Biochemist: Which surface does this 91-residue minibinder cover on its target, a polymerase nucleotidyl transferase domain-containing protein from a Methanophagales archaeon?

The target sequence is MPIYNELASIILKTEGVAKELQDSLSEIGVEAAFIYGSFASGKAGIDSDIDVFIIGEGNEDELIIKIREAERRLSREINYVLFTAKEFKRRERNKDPFVLNVLKEPKSMLVGDLSDLR

The starting binder is QSEGVRLIERVLDRMVEYAKERPGYPSLEDLRALAGAGGDPDAAKERMKAELRAARTPISRRRALSRVAPLIPFPLRRLFKRAKRRVLRAQ

Predicted starting complex, target first:
Amino acid sequence: MPIYNELASIILKTEGVAKELQDSLSEIGVEAAFIYGSFASGKAGIDSDIDVFIIGEGNEDELIIKIREAERRLSREINYVLFTAKEFKRRERNKDPFVLNVLKEPKSMLVGDLSDLR
Amino acid sequence: QSEGVRLIERVLDRMVEYAKERPGYPSLEDLRALAGAGGDPDAAKERMKAELRAARTPISRRRALSRVAPLIPFPLRRLFKRAKRRVLRAQ
């Protein structure tokens, strides 16, 4: 496989994806956020979507605006899920398969720390 | 209604059927919380469909989809993501 895909992944992590999302999500004041899926596991291709898990309270419309701005700058679609801390704890306590799967897989933290929410 | 919207509506139908067949995935408790009134899973999905149909702007459509995303059963998530892409690109 050409080195181009590995270079693109490194560039996205060091110059673009994580920094852009960290800045945007910090402005909103979310409690925690992380990248999961193929970007976090190192399996992202040139066209892979970016999966973001967000825990927080706040103005979802402001979040949407920031996500759309990040998508344009990164030229990639961003898929996010948004939970309140209460909803996240309830889903984990109830062993929701989606939440458990995301918690077991590699994650790249953007904002906050999951230990405070578990 | 766009093809993406109709595909999302079919995903929501399958989500509720999946929840009825399997305890805890998504839980009927989660679906009942969205319905707000006594935990009727079919009412929850119809509310979600109505919100999606009423969402006429790019921001409102993404908001409607983001509220659904946490509920989508693991086996349906790839289909959901493809349908969502169609809804968002049609804008």

Structural biologist: It covers a helix carrying the target's E60, D61, I64 and E71, the strand from I78 to F83, and a patch running from R90 to N101. Acidic loop residues D49 and E77 flank the site. The binder uses mainly its fourth and fifth helices. All structures and binding outcomes here are computed, not measured.

Biochemist: Imagine the binder with P58M, R62S and R89G. How would its affinity compare?

Structural biologist: Much lower, by prediction. The binder's R62 lies against the target's I64, pairs with E71 and hydrogen-bonds to the I78 backbone. Its R89 pairs with the target's E77, while P58 only grazes R68. The variant has no reliable placement. Removing two salt bridges could explain that, but no edit is isolated.

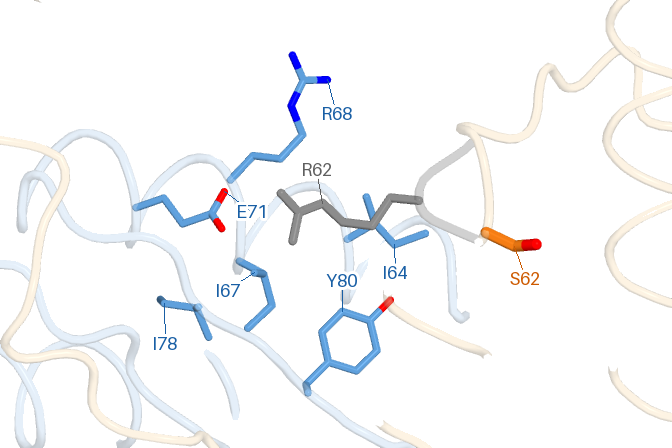
R62S overlaid on the earlier pose near the target's I64, E71 and I78, with the old side chain gray, the new one orange and target residues blue. The close-ups each come from a single predicted structure, whose polar contacts are dashed; only those that persist from model to model count as bonds in the text.

Biochemist: Is R63Y deleterious?

Structural biologist: Yes, severely so in the prediction. The binder's R63 forms a salt bridge with the target's D61 and rests against I64. With tyrosine, no trustworthy pose emerges. I infer that this acidic spot suits a flexible, positive side chain better than a neutral ring.

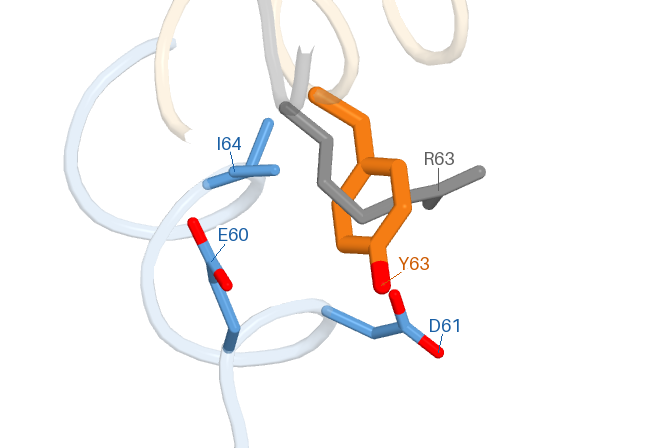
R63Y beside the target's E60, D61 and I64.

Biochemist: Would R62Y make a stronger or weaker candidate?

Structural biologist: Stronger, by prediction, and it becomes the current lead. Tyrosine gives up the salt bridge to the target's E71 but keeps the I78 backbone hydrogen bond, and it nestles against I64, I67, R68 and Y80. The broad ring probably fills this largely hydrophobic site better. Elsewhere, the binder's P70 gains contact with the target's V81 and F98, while hydrogen bonds from S66 to the target's E60 and from P70 to its R91 disappear.

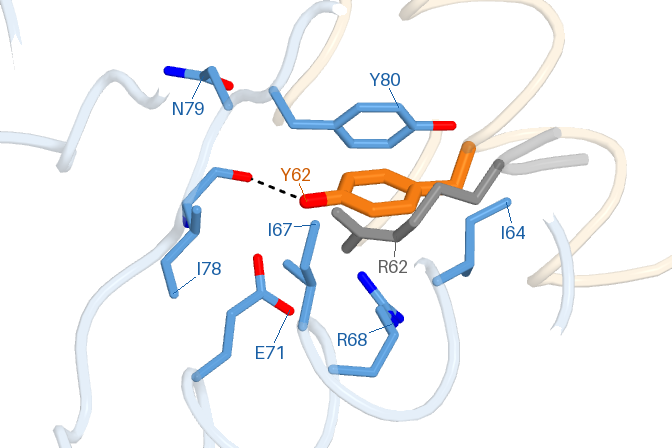
R62Y among the target's I64, I67, R68, I78 and Y80.

Biochemist: What happens to binding with G36A?

Structural biologist: Predicted binding gets much weaker. Neither residue in this binder loop keeps a lasting contact with the target, so the contacts don't explain it.

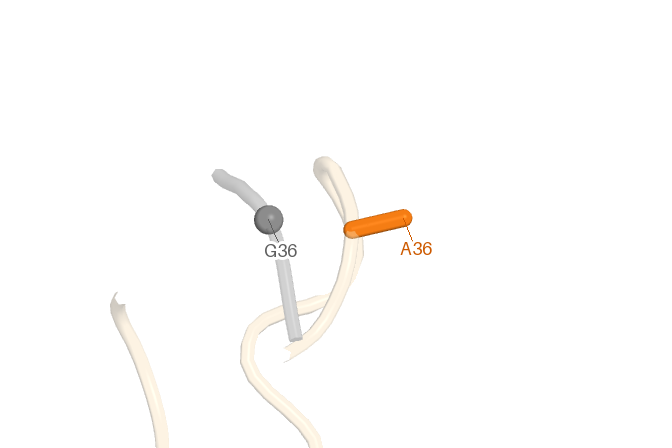
G36A, with the old binder overlaid on the new pose and no target residue near enough to draw.

Biochemist: Would D30T be a step backward?

Structural biologist: More like standing still, as modelled, so it isn't kept. The binder's D30 pairs with the target's R91 but sits near the like-charged D96. Threonine sheds both attraction and repulsion, just brushing D96, P97 and F98. The pose also shifts: the binder's Y62 gains a hydrogen bond to the target's E71, while K81 and R85 lose salt bridges to its D51 and D49. These changes may cancel.

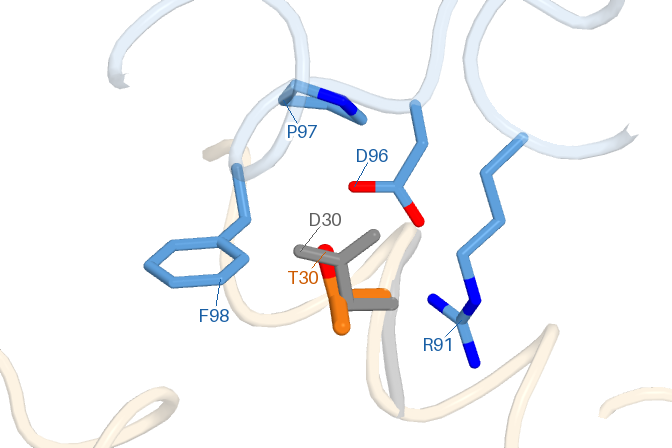
D30T near the target's R91, D96, P97 and F98, with the old binder overlaid on the new pose.

Biochemist: Suppose only K84H separates a variant from the current lead. How does affinity compare?

Structural biologist: It is predicted to be far lower. The binder's K84 hydrogen-bonds to the target's N79, and the histidine variant cannot be placed with confidence. Histidine is shorter and mostly uncharged, so it may lack the necessary reach or charge.

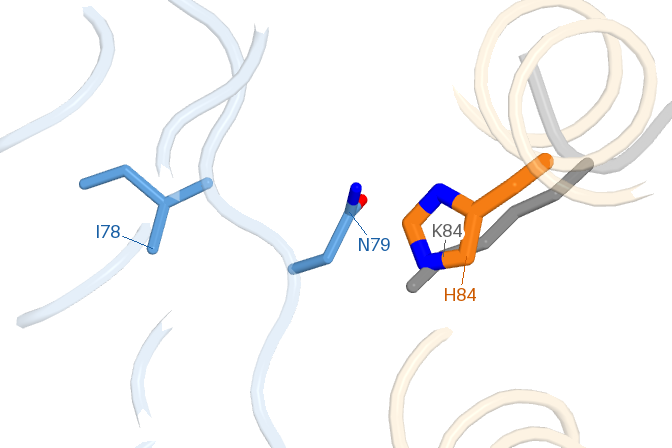
K84H next to the target's I78 and N79.

Biochemist: Does S66A harm binding?

Structural biologist: Yes, predicted binding is weaker. Serine and alanine both touch the target's Y80, and the binder's I59 even gains contact with the target's D61. A small polar group may be useful here, but the contacts give no clear reason.

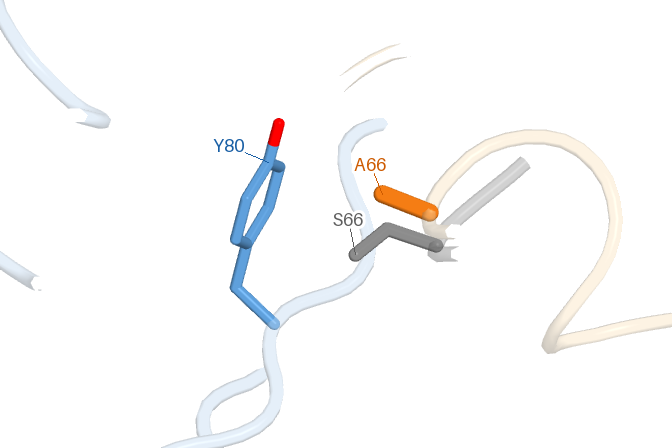
S66A against the target's Y80.

Biochemist: Is a variant with Y62K, S66A and R67W a stronger or weaker candidate?

Structural biologist: Far weaker, the prediction suggests, with no dependable pose. It removes the binder's ring at 62, repeats the unfavorable alanine at 66, and replaces the arginine that pairs with the target's E60. Any of these could contribute.

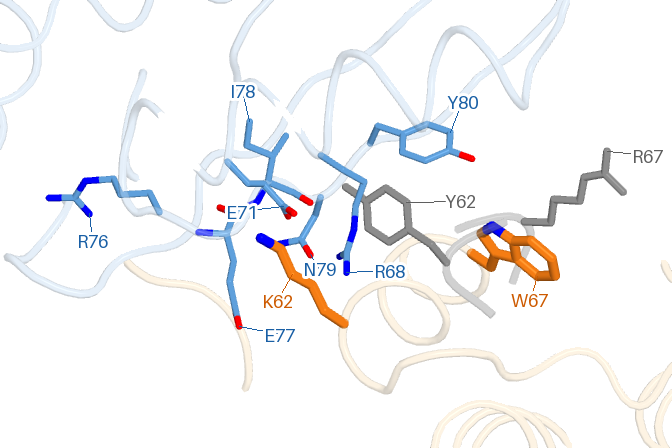
Y62K and R67W overlaid on the earlier pose, with the target's R68, E71, I78 and Y80.

Biochemist: What if we go with I59K, S66Y and L71D?

Structural biologist: Computed binding drops sharply, despite new contacts. The binder's Y66 touches the target's N79 and Y80 and hydrogen-bonds to the I78 backbone, while Y62 loses its own bond to that backbone. The binder's D71 gains a salt bridge with the target's R91, and K59 lies against D61 where isoleucine covered I64 and I65. Competing tyrosines or lost hydrophobic contact might be responsible.

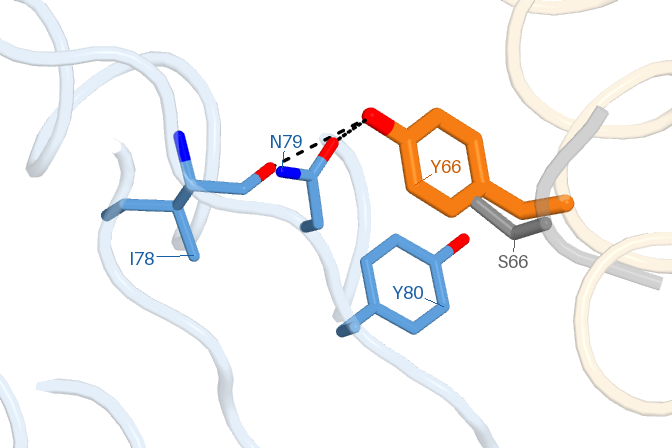
S66Y alongside the target's I78, N79 and Y80.

Biochemist: Would I59M, Y62I and R77E set the binder back?

Structural biologist: Yes, a long way in the prediction, and the pose becomes uncertain. The edits replace binder residues touching the target's I64 and I65, the site around I67, and F98, respectively. Isoleucine at 62 cannot make a side-chain hydrogen bond, and R77E reverses a charge facing a rather acidic target. Their shares of the loss are unknown.

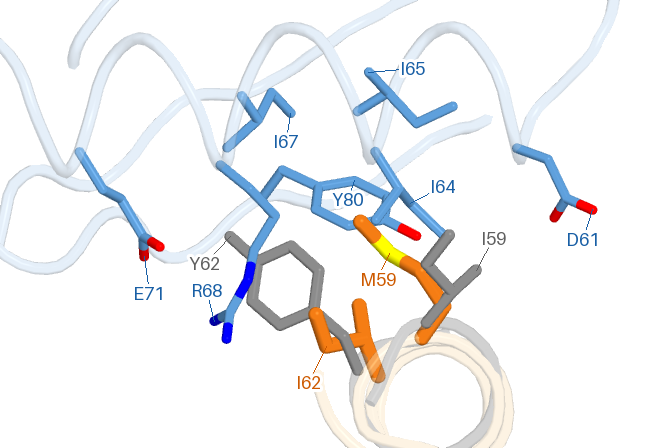
Y62I and I59M overlaid on the earlier pose near the target's I64, I65, I67 and Y80.

Biochemist: Picture the current lead with G36A, A64F and S66N. Where does affinity land?

Structural biologist: Higher, by prediction, so all three edits are carried into the current lead. The binder's N66 still touches the target's Y80 and now hydrogen-bonds to its backbone, as an amide is well suited to do. The binder's I59 loses contact with the target's I65, and positions 36 and 64 make no steady contacts. The new bond is a plausible cause, though it isn't isolated. G36A was very costly alone, so its effect seems to depend on context.

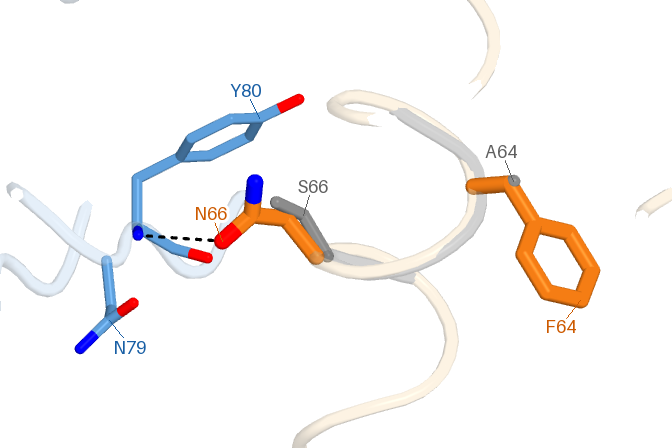
S66N and A64F, with the target's N79 and Y80.

Biochemist: Are P26N, R63A and L71F deleterious together?

Structural biologist: Yes, heavily, as computed. The binder's P26 rests on the target's D96 and P97, and asparagine loses that contact. Alanine at 63 drops the salt bridge to the target's D61 and hardly reaches E60 or I64. Position 71 only skims the target's R91 either way. The loss at 63 echoes R63Y, though the other edits may matter too.

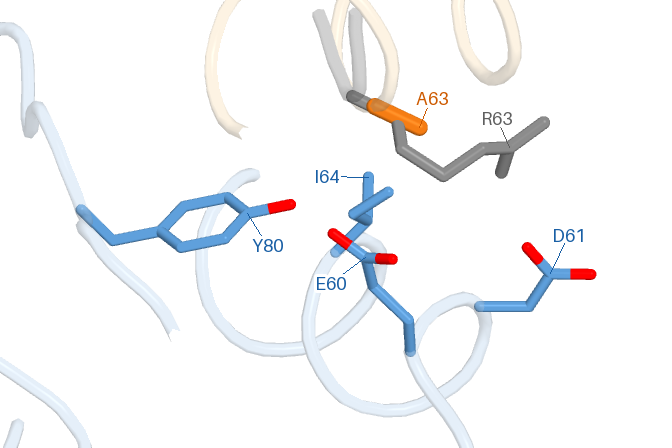
R63A facing the target's E60, D61 and I64.

Biochemist: Do Y25E, D30T and L88I make a stronger or weaker candidate?

Structural biologist: Neither; it is predicted to be equivalent, and the current lead stays. The binder's position 25 mostly lets go of the target's P97. Threonine at 30 loses salt bridges to the target's R90 and R91 but removes the repulsion from D96. Position 88 remains at the fringe of the target's R68. This edge of the interface appears tolerant.

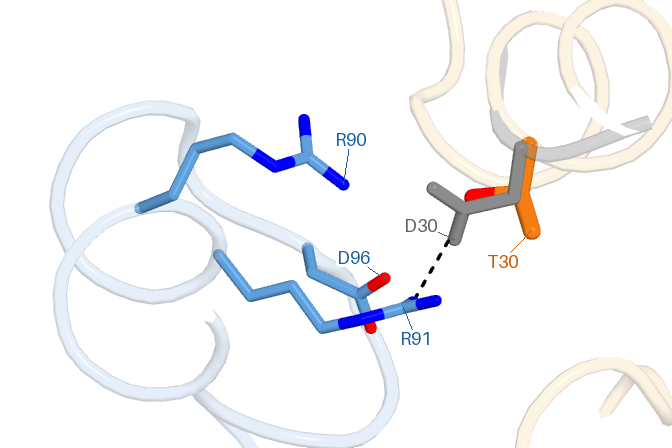
D30T near the target's R90, R91 and D96.

Biochemist: What does L71I do to binding?

Structural biologist: Predicted binding is roughly unchanged, so leucine stays. It only grazes the target's R91, and isoleucine makes no persistent contact, so there is probably little to lose.

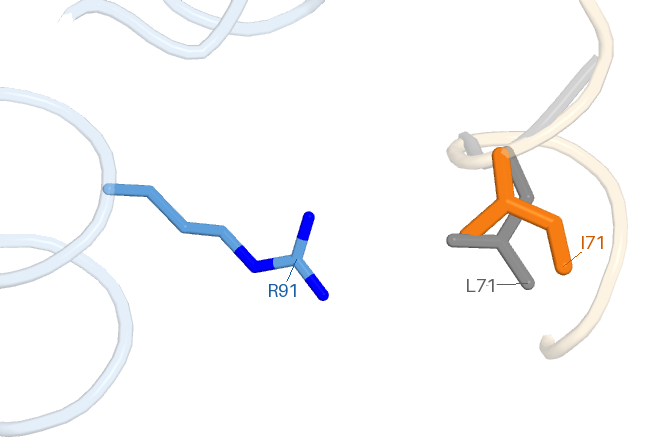
L71I and the target's R91.

Biochemist: Would F74P, L88F and R89A be a step backward?

Structural biologist: Yes, predicted binding worsens greatly. The binder's F74 sits against the target's P97 and N101; proline loses both contacts and could distort the fifth helix. Alanine at 89 loses the salt bridge to the target's E77, while position 88 stays marginal. The binder's R77 also leaves the target's F98, and D30 parts from R90. The damage can't be assigned to one edit.

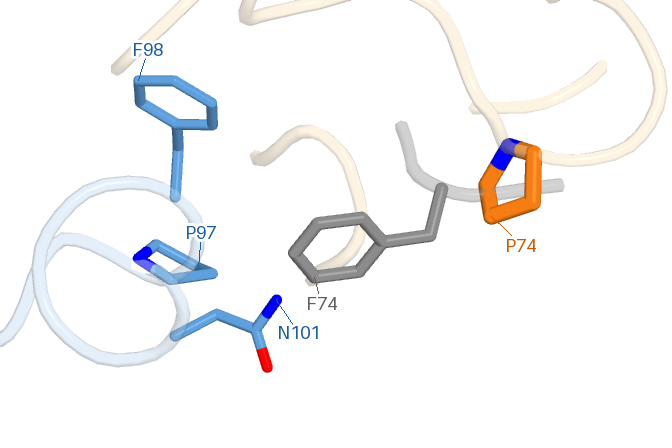
F74P by the target's P97, F98 and N101.

Biochemist: Imagine R22N, I59P and Y62R. How would affinity compare?

Structural biologist: The predicted affinity is far lower. Arginine at the binder's 62 regains the salt bridge to the target's E71 and keeps the I78 bond, but loses the ring's snug contacts. Proline at 59 largely withdraws from the target's I64, and the binder's N66 loses its backbone bond to Y80. Position 22 stays off the interface. This fits the earlier preference for tyrosine, although proline may also disturb the helix.

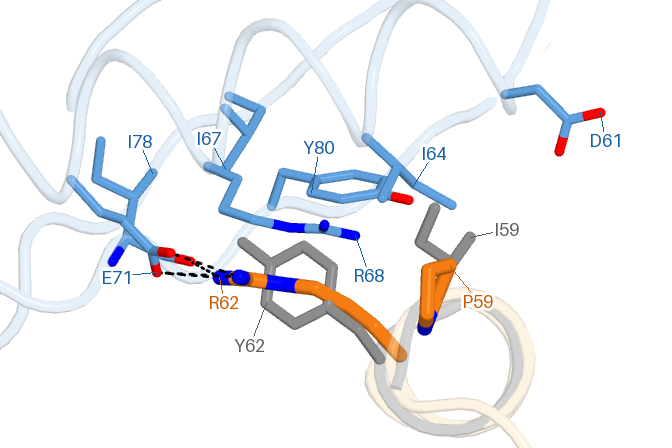
Y62R and I59P near the target's I64, I67, E71 and I78.

Biochemist: Is R63K deleterious?

Structural biologist: No, it is neutral in the prediction, and arginine is retained. Lysine preserves the salt bridge to the target's D61 and the contacts with E60 and I64. Set beside the tyrosine and alanine variants, this suggests that a long, positive side chain is what counts.

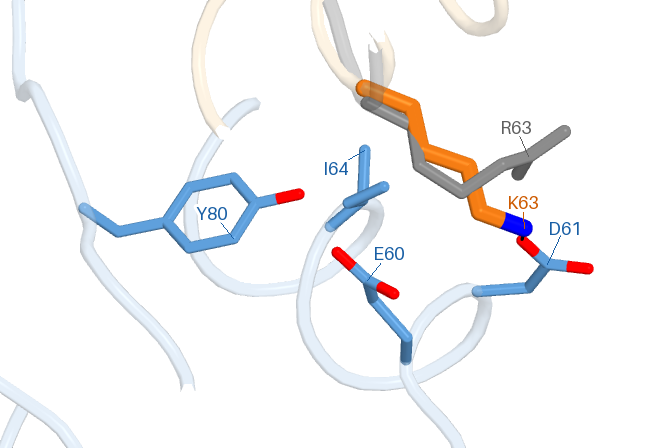
R63K beside the target's E60, D61 and I64.

Biochemist: Which design comes out best overall?

Structural biologist: The one carrying G36A, R62Y, A64F and S66N. Its predicted binding is far better than the start's, and its modelled interface is confident.

Its sequence is QSEGVRLIERVLDRMVEYAKERPGYPSLEDLRALAAAGGDPDAAKERMKAELRAARTPISRYRFLNRVAPLIPFPLRRLFKRAKRRVLRAQ

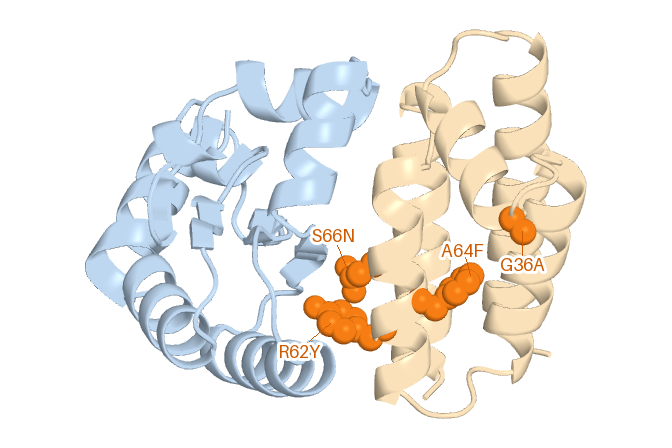
The final complex, with the target pale blue, the binder pale orange and side chains that differ from the start as orange spheres.

Biochemist: So what does this target want from a binder?

Structural biologist: The predictions favor tyrosine at binder position 62, filling the space among the target's I64, I67, R68 and Y80 while bonding to the I78 backbone. They favor arginine or lysine at 63 for the target's D61, and lysine over histidine at 84 for its N79. At 66, a compact polar residue looks best, with asparagine reaching the target's Y80 backbone.

The binder's I59, P70 and F74 supply nonpolar contact, and R77 lies against the target's F98. The binder's R67, K81, R85 and R89 meet the target's E60, D51, D49 and E77. These look worth keeping, though none is varied alone. Binder positions 25, 30, 71 and 88 tolerate some changes.

The predictions argue against removing the positive charge at 63 or the ring at 62, against alanine at 66 and, less directly, against bulk at 66 or proline at 59 or 74. They also warn against assuming that an extra salt bridge helps, or that an edit away from the interface is harmless.